The target was a DUF4258 domain-containing protein from Nitrospirota.

Target sequence: MEIDAIRTSISKGNFFVTDHALTEGFKDGISVADILHVIQTRKIIDQYPDRKWYLIYGHSADTTPVHVVVDFSAGRSVDIVTTYVPQQDQWIKSQIRKKESARQQGLS

Starting binder sequence: DREEERAYEQIAILLAQLLRQLARYREERAEGDDADEVEVIRRRIKRSLRVILRFARKSGFPPASSRHLPFYRRPLAELSRIRREVRD

Predicted structure:
């Protein structure tokens, strides 16, 4: 449901890549093309508490696992908040957050 | 250099998206029946331009050794053209 509305916004060009997401993605070798492809082809695997931020899991073109965090609070445009390669010390199979790492979630 | 190519690729993708928004902006402006939507699109373009230009600066784009090449100069020329069109 939410993913369909998010994908519709992406297809209409109603999205914005934040300065943070672009910078962090670049450091990790994650292109904007990778971000858009993950959103268009993959499922939401988590929602952040008390906000309309969604975590989407997929892979880059070179098969590296990728997390994309989107903010859909506006309801008709998508802000791409951050993206990164999920680290094995924080995630099981790139999808399940390890309990210790849940306290270290940073978004700044 | 591989990092230079990666920076170019990001700028090219974002420029392509920006050009689609510019086409939408021109269409809405020509229709003339939704001034609020015209302004929303215009502000989105301006915000995206700021992010792209800041990323180019942070990543050292265009690289000093290659900045004379049309391949690296064209995206910046296009961004400047878009900036002028959506200005005030």
């Amino acid at each position: 449901m939410e993913i369909d509305a998010i994908r519709t916004s992406i297809s209409k060009g109603n999205f914005f890549v934040t300065d943070h997401a672009l910078t962090e993605g670049f450091k990790d070798g994650i292109s904007v093309a990778d971000i858009l492809h993950v959103i268009q082809t993959r499922k939401i695997i988590d929602q952040y508490p008390d906000r309309k931020w969604y975590l989407i899991y997929g892979h880059s073109a070179d098969t590296t696992p990728v997390h994309v965090v989107v903010d859909f609070s506006a309801g008709r445009s998508v802000d791409i908040v951050t993206t990164y390669v999920p680290q094995q010390d924080q995630w099981i199979k790139s999808q399940i957050r390890k309990k210790e790492s849940a306290r270290q979630q940073g978004l700044s | 250099d591989r990092e230079e190519e990666r920076a170019y690729e990001q700028i090219a993708i974002l420029l392509a998206q920006l050009l689609r928004q510019l086409a939408r902006y021109r269409e809405e402006r020509a229709e003339g029946d939704d001034a609020d939507e015209v302004e929303v699109i215009r502000r989105r373009i301006k915000r995206s331009l700021r992010v792209i230009l800041r990323f180019a600066r942070k990543s050292g784009f265009p690289p000093a050794s290659s900045r004379h090449l049309p391949f690296y100069r064209r995206p910046l020329a296009e961004l400047s053209r878009i900036r002028r069109e959506v200005r005030d």

All structures and binding outcomes below were computed, and none rests on a measurement.

## Variant 1

Phe55Leu was predicted to be severely damaging. In binder helix 2, Phe55 had packed against target Leu22 and Phe26; with leucine, the binder could not be placed reliably. A smaller, nonaromatic side chain probably covered this hydrophobic patch poorly.

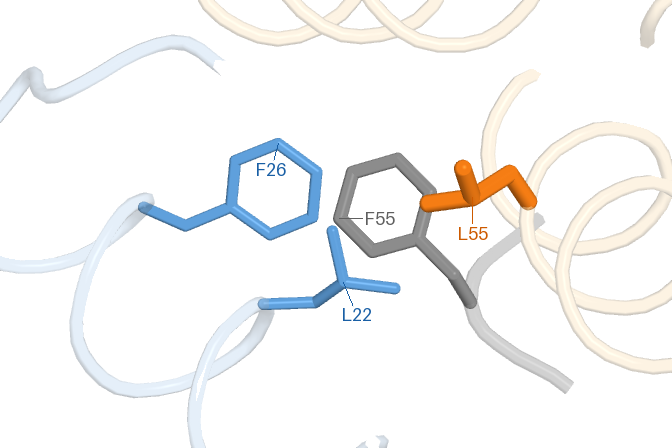
Phe55Leu beside target Leu22 and Phe26, with the old side chain gray, the new one orange and target residues blue. Each close-up shows one of several predicted models, with close polar atoms joined by dashes; the description keeps to bonds found in a majority of the models.

## Variant 2

The calculation strongly disfavored Gln21Glu + Val51Glu. Gln21, in binder helix 1, had hydrogen-bonded to the target's Gly13 backbone, while Val51, in helix 2, had rested on target Phe16 and Asp19. No dependable complex emerged. Glutamate cannot donate a side-chain hydrogen bond and could repel Asp19, so either mutation may have contributed.

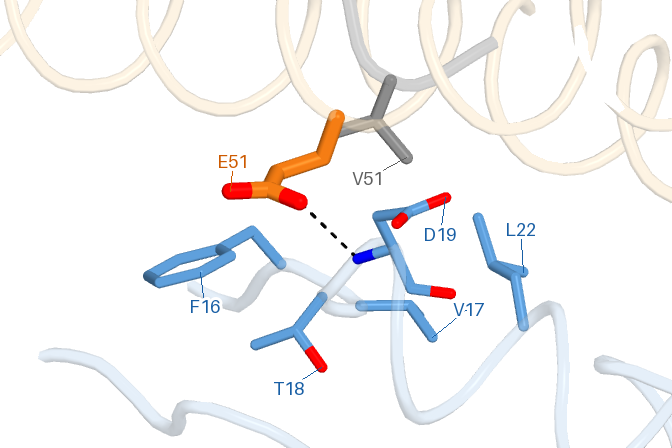
Val51Glu near target Phe16, Asp19 and Leu22.

## Variant 3

For Glu37Trp + Ser48Ala, the predicted effect was negative. These helix 2 positions went from grazing target Arg76 and Phe16, respectively, to packing against them. The closer contact did not explain the decline, although removing an acid near Arg76 may have mattered.

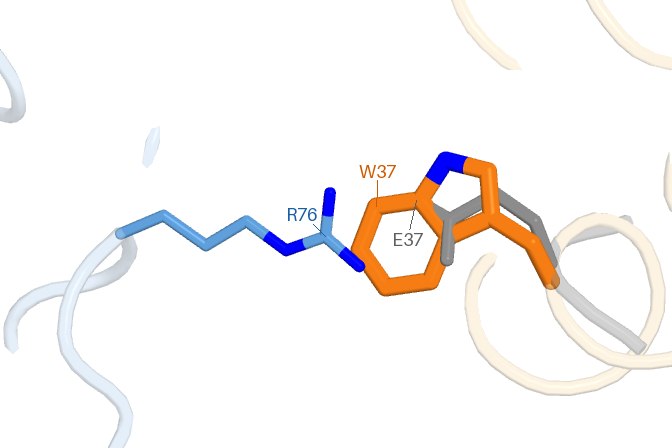
Glu37Trp beside target Arg76, with the old binder laid onto the new pose.

## Variant 4

Phe55Val had a large negative predicted effect, and the binding arrangement became uncertain. Valine, shorter still than leucine, presumably could not replace the ring's contact with target Leu22 and Phe26.

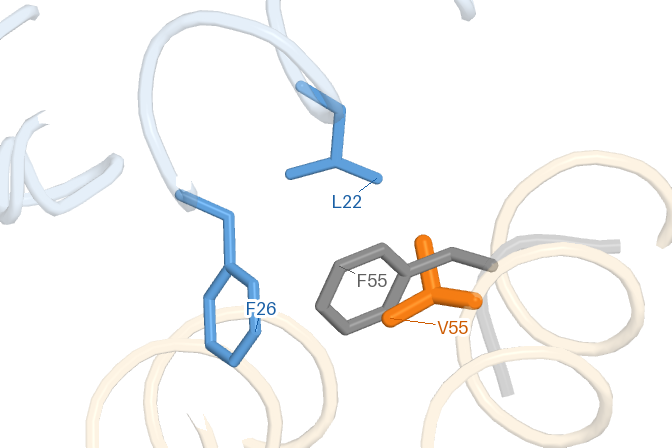
Phe55Val near target Leu22 and Phe26, with the variant laid onto the earlier design's pose.

## Variant 5

Gln10Ile + Lys58His was disfavored by the calculation, which found no trustworthy placement. Gln10, in helix 1, had touched target Ser31 and hydrogen-bonded to the Val32 backbone, a bond that isoleucine's side chain cannot make. Lys58, in helix 2, had formed a salt bridge with target Asp19. The two effects could not be separated.

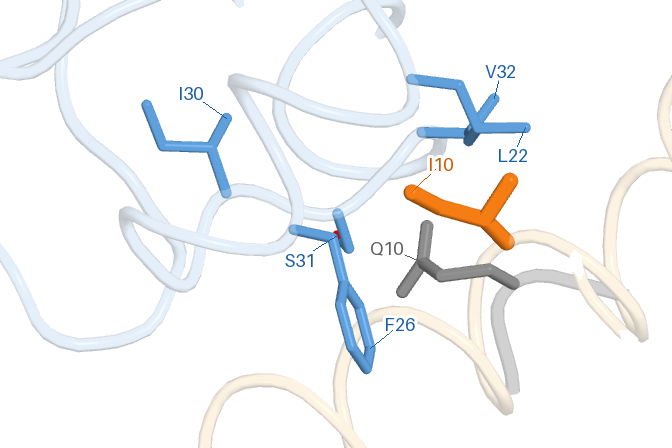
Gln10Ile near target Phe26, Ser31 and Val32, with the variant laid onto the earlier design's pose.

## Variant 6

Lys58Phe was predicted to be highly advantageous and became the incumbent. The salt bridge to target Asp19 gave way to packing on target Thr23, Phe26 and Lys27, and binder Ser59 also reached Phe26. Covering this helical surface with a ring was probably worth more than an ion pair competing with water.

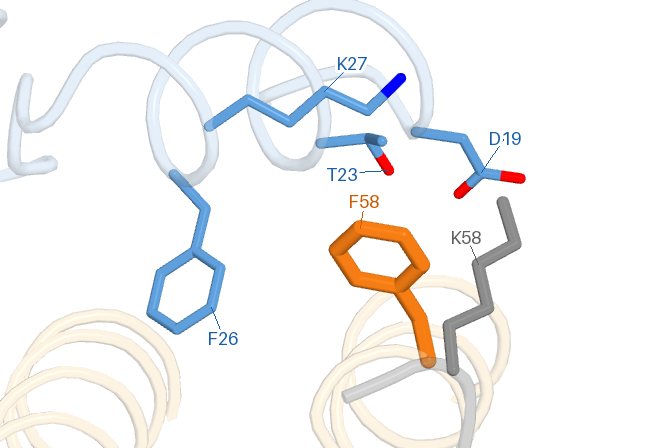
Lys58Phe among target Asp19, Thr23, Phe26 and Lys27.

## Variant 7

The predicted effect of Gln10Leu + Phe58Gln was strongly negative, and the complex was left unresolved. Leucine removed the side chain that had bonded to the target's Val32 backbone, while glutamine replaced the ring lying on target Thr23, Phe26 and Lys27. Either loss could have been responsible.

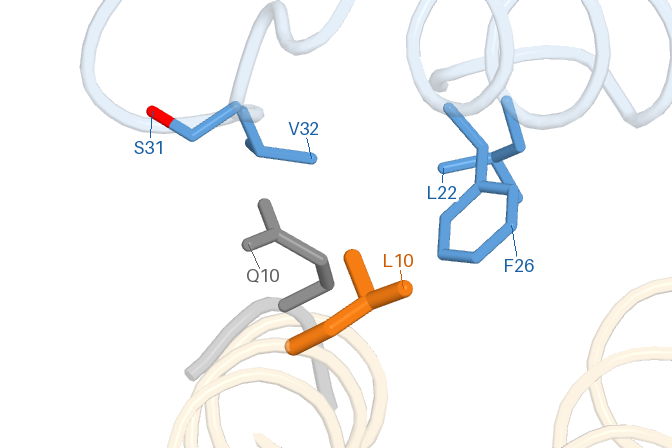
Gln10Leu near target Leu22, Phe26, Ser31 and Val32.

## Variant 8

The calculation favored Gln17Asn, which was carried forward. The shorter helix 1 amide kept its packing on target Gly13 and Phe15 and its bond to the Gly13 backbone, but lost the bond to Phe15. Binder Arg20 and Gln21 gained hydrogen bonds to the backbones of target Ser11 and Lys12, respectively, and Arg20 packed on Lys12. Shortening residue 17 may have let these neighbors settle against the end of the target helix.

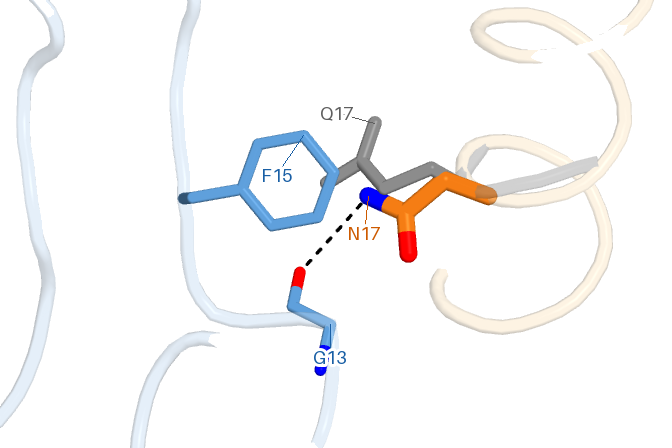
Gln17Asn beside target Gly13 and Phe15.

## Variant 9

Val51Leu + Phe58Leu was predicted to be very damaging and yielded no credible pose. Val51 had fitted against target Phe16, Thr18 and Asp19, and Phe58 against target Thr23 and Lys27. Both sites stayed hydrophobic, suggesting that shape mattered at one or both.

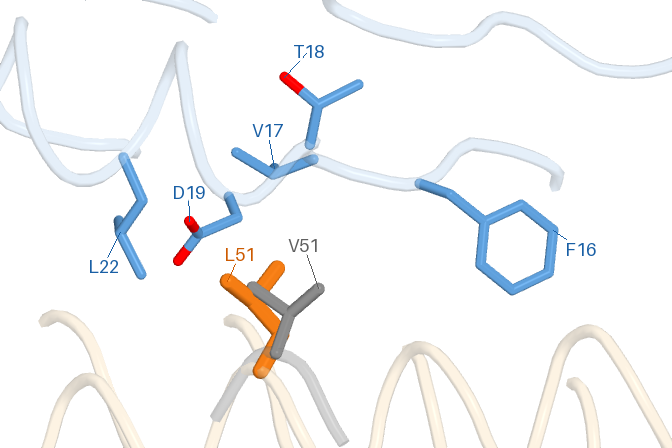
Val51Leu near target Phe16, Thr18 and Asp19.

## Variant 10

Ile13Val + Asn17Tyr was predicted to be tolerated, but did not displace the incumbent. In helix 1, Val13 kept target Val32 but lost Ala33. Tyr17 left target Gly13, stayed on Phe15 and bonded to its backbone. Binder Arg24 gained a bond to the Gly13 backbone, perhaps offsetting the loss of the Arg20 and Gln21 contacts with target Ser11 and Lys12.

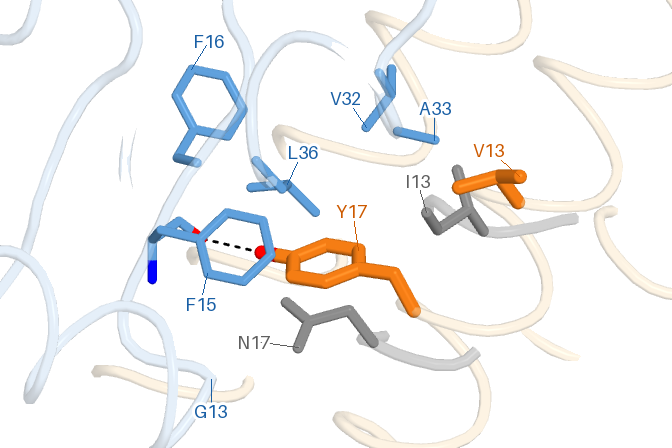
Asn17Tyr and Ile13Val near target Gly13, Phe15, Val32 and Ala33.

## Variant 11

Val40Glu + Arg44Asn had a positive predicted effect, and both helix 2 mutations entered the incumbent. Val40 had made no lasting contact, whereas Glu40 formed a salt bridge with Arg76 in a target loop. Residue 44 exchanged its bond and packing with target Asn14 for a hydrogen bond to the backbone of Phe15, in a strand. Binder Gln21 also packed on target Gly13. Charge pairing and backbone recognition were both plausible sources of the gain.

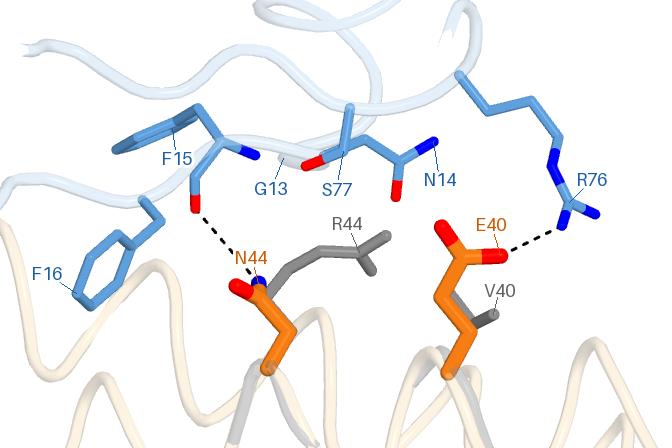
Arg44Asn and Val40Glu near target Asn14, Phe15 and Arg76.

## Variant 12

Pro63Asp was disfavored by the calculation. Neither residue at this binder loop position held the target steadily. Binder Ser59 lost target Phe26, but binder Phe58, Leu14 and Asp34 gained contacts with target Phe26, Val17 and Arg76, respectively. These shifts offered no clear explanation; proline may have helped by stiffening the loop.

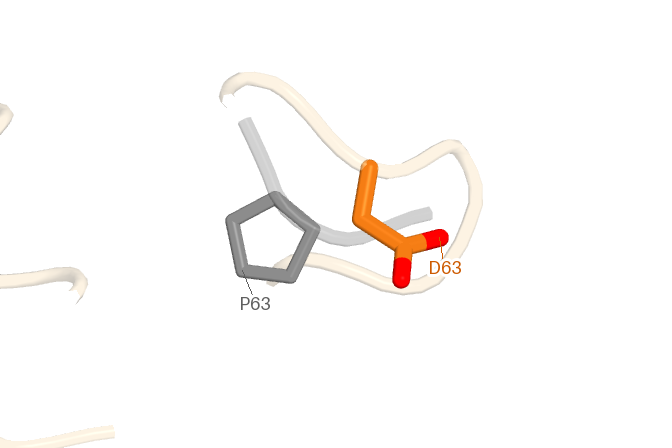
Pro63Asp, with no target residue close enough to be drawn.

## Variant 13

The predicted effect of Arg24Gln + Leu49Arg was neutral, and the incumbent stayed. Residue 24, in helix 1, moved its hydrogen bond from target Asn14 to the Lys12 backbone, possibly substituting for binder Gln21, which lost that bond and its packing on Gly13. Residue 49, in helix 2, had no persistent target contact in either form.

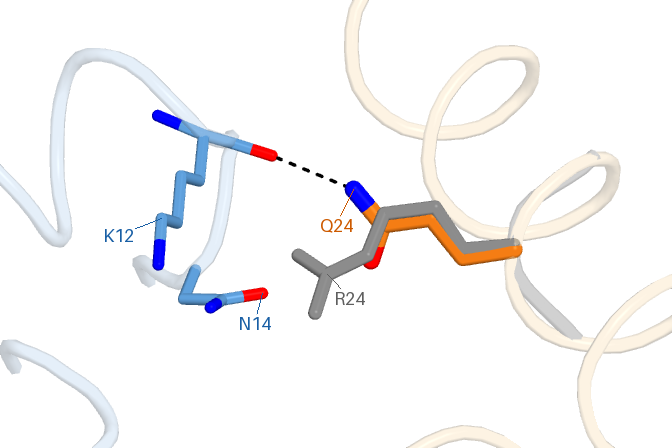
Arg24Gln beside target Lys12 and Asn14.

## Variant 14

Val51Lys was strongly disfavored by the calculation. Despite its potential to pair with target Asp19, lysine made no stable contact, forfeiting valine's packing on target Phe16, Thr18 and Asp19. Binder Arg20 and Gln21 also lost their bonds to target Ser11 and Lys12. The site appeared to need a compact nonpolar residue, consistent with the earlier glutamate and leucine variants.

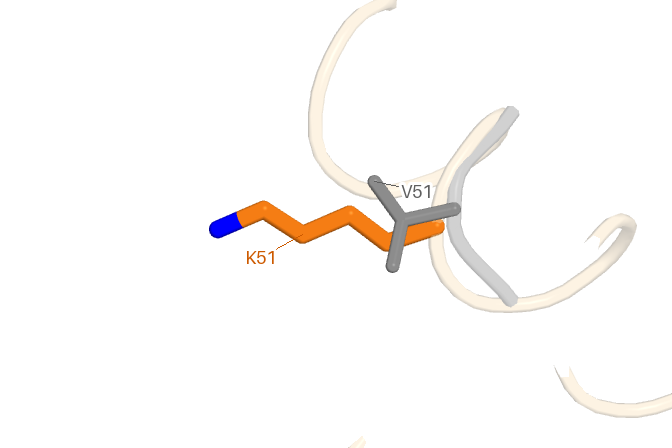
Val51Lys, with the old binder laid onto the new pose and no target residue close enough to be drawn.

## Variant 15

Arg20Val was predicted to be tolerated and was not retained. Arginine had bonded to the target's Ser11 backbone, whereas valine only brushed Lys12. Binder Asn44 lost its bond to target Phe15, while binder Leu14 gained packing on target Val17. Neither lost bond seemed essential.

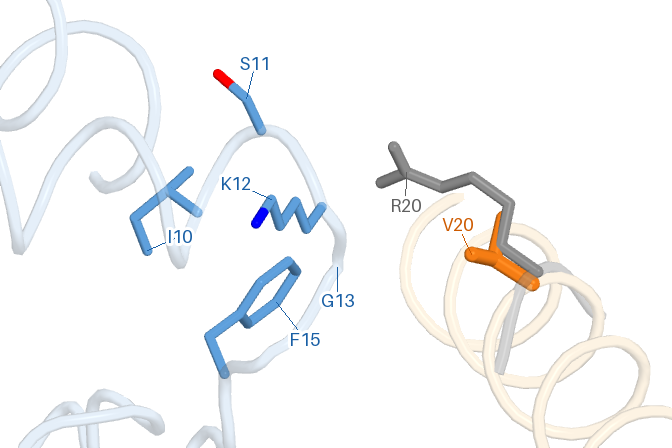
Arg20Val near target Ser11, Lys12 and Gly13.

## Variant 16

Asn44Leu + Ser59Val was predicted to be damaging. Leu44 packed on target Phe16 instead of bonding to the Phe15 backbone, and binder Gln21 shifted its bond from target Lys12 to Phe15. Val59, like serine, touched target Phe26. Greasier side chains brought no net benefit, though the cost could not be assigned to either.

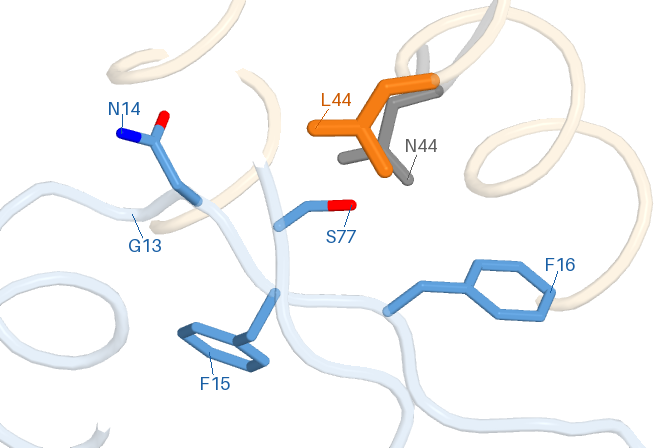
Asn44Leu near target Asn14, Phe15 and Phe16.

## Variant 17

For Phe55Tyr, the predicted effect was sharply negative. Tyrosine kept target Leu22 but lost Phe26, as did binder Arg6 and Ala7 in helix 1, and binder Phe58 lost target Lys27. The added hydroxyl probably fitted poorly in this nonpolar cluster, disturbing both binder helices.

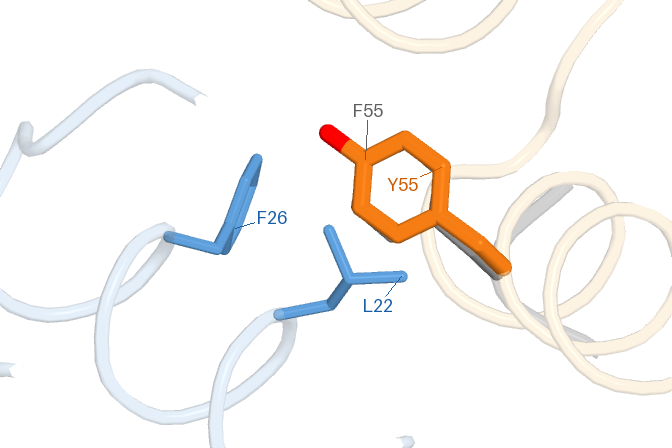
Phe55Tyr beside target Leu22 and Phe26.

## Variant 18

The calculation disfavored Arg20Tyr + Phe55Trp. Tyr20 traded the bond to target Ser11 for packing on Lys12 and Gly13. Trp55 kept target Leu22 and Phe26, added Thr23 and hydrogen-bonded to Asp19. However, binder Phe58 lost Thr23, Gln21 lost its bond to target Lys12, and Glu40 lost its salt bridge to target Arg76. The larger ring may have displaced its neighbors, but its effect was not isolated.

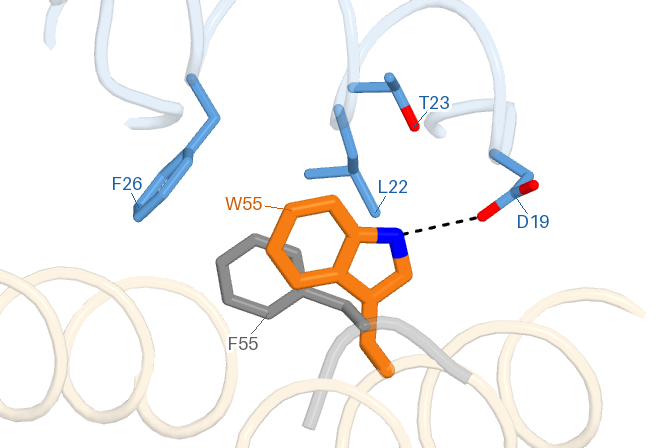
Phe55Trp among target Asp19, Leu22, Thr23 and Phe26.

## Final design

The best design was variant 11, carrying Gln17Asn + Val40Glu + Arg44Asn + Lys58Phe. It was predicted to bind far better than the starting binder, with a confidently modelled interface.

Final binder sequence: DREEERAYEQIAILLANLLRQLARYREERAEGDDADEVEEIRRNIKRSLRVILRFARFSGFPPASSRHLPFYRRPLAELSRIRREVRD

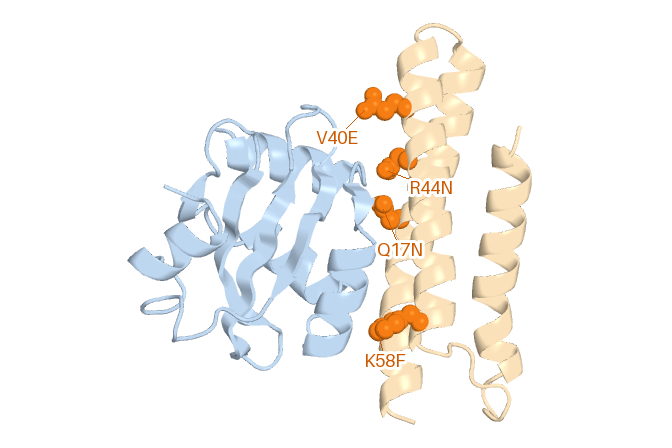
The final complex, with the target pale blue, the binder pale orange and side chains that differ from the start as orange spheres.

## What the predictions favored

The predictions favored aromatic coverage of the target helix bearing Leu22, Thr23, Phe26 and Lys27. Binder position 55 did best as phenylalanine, with smaller aliphatic residues and tyrosine heavily penalized, and Phe58 gave the largest gain. Compact Val51 suited target Phe16, Thr18 and Asp19, and every variant replacing it fared much worse.

Around this core, the calculations favored amides facing the target backbone: binder Gln10 at Val32, Asn17 and Gln21 near Gly13, and Asn44 at Phe15. Among these, only Asn17 was tested alone, and tyrosine there was tolerated alongside Ile13Val. Complementary charges completed the modelled interface, with binder Glu37 and Glu40 at target Arg76, and binder Arg47 and Arg54 at target Asp79 and Asp19, respectively.

Binder positions 13, 20, 24 and 49 allowed some variation. The predictions argued against placing a charge at position 51, giving up either phenylalanine, replacing loop Pro63 with aspartate, or assuming that added hydrophobic contact would by itself improve binding.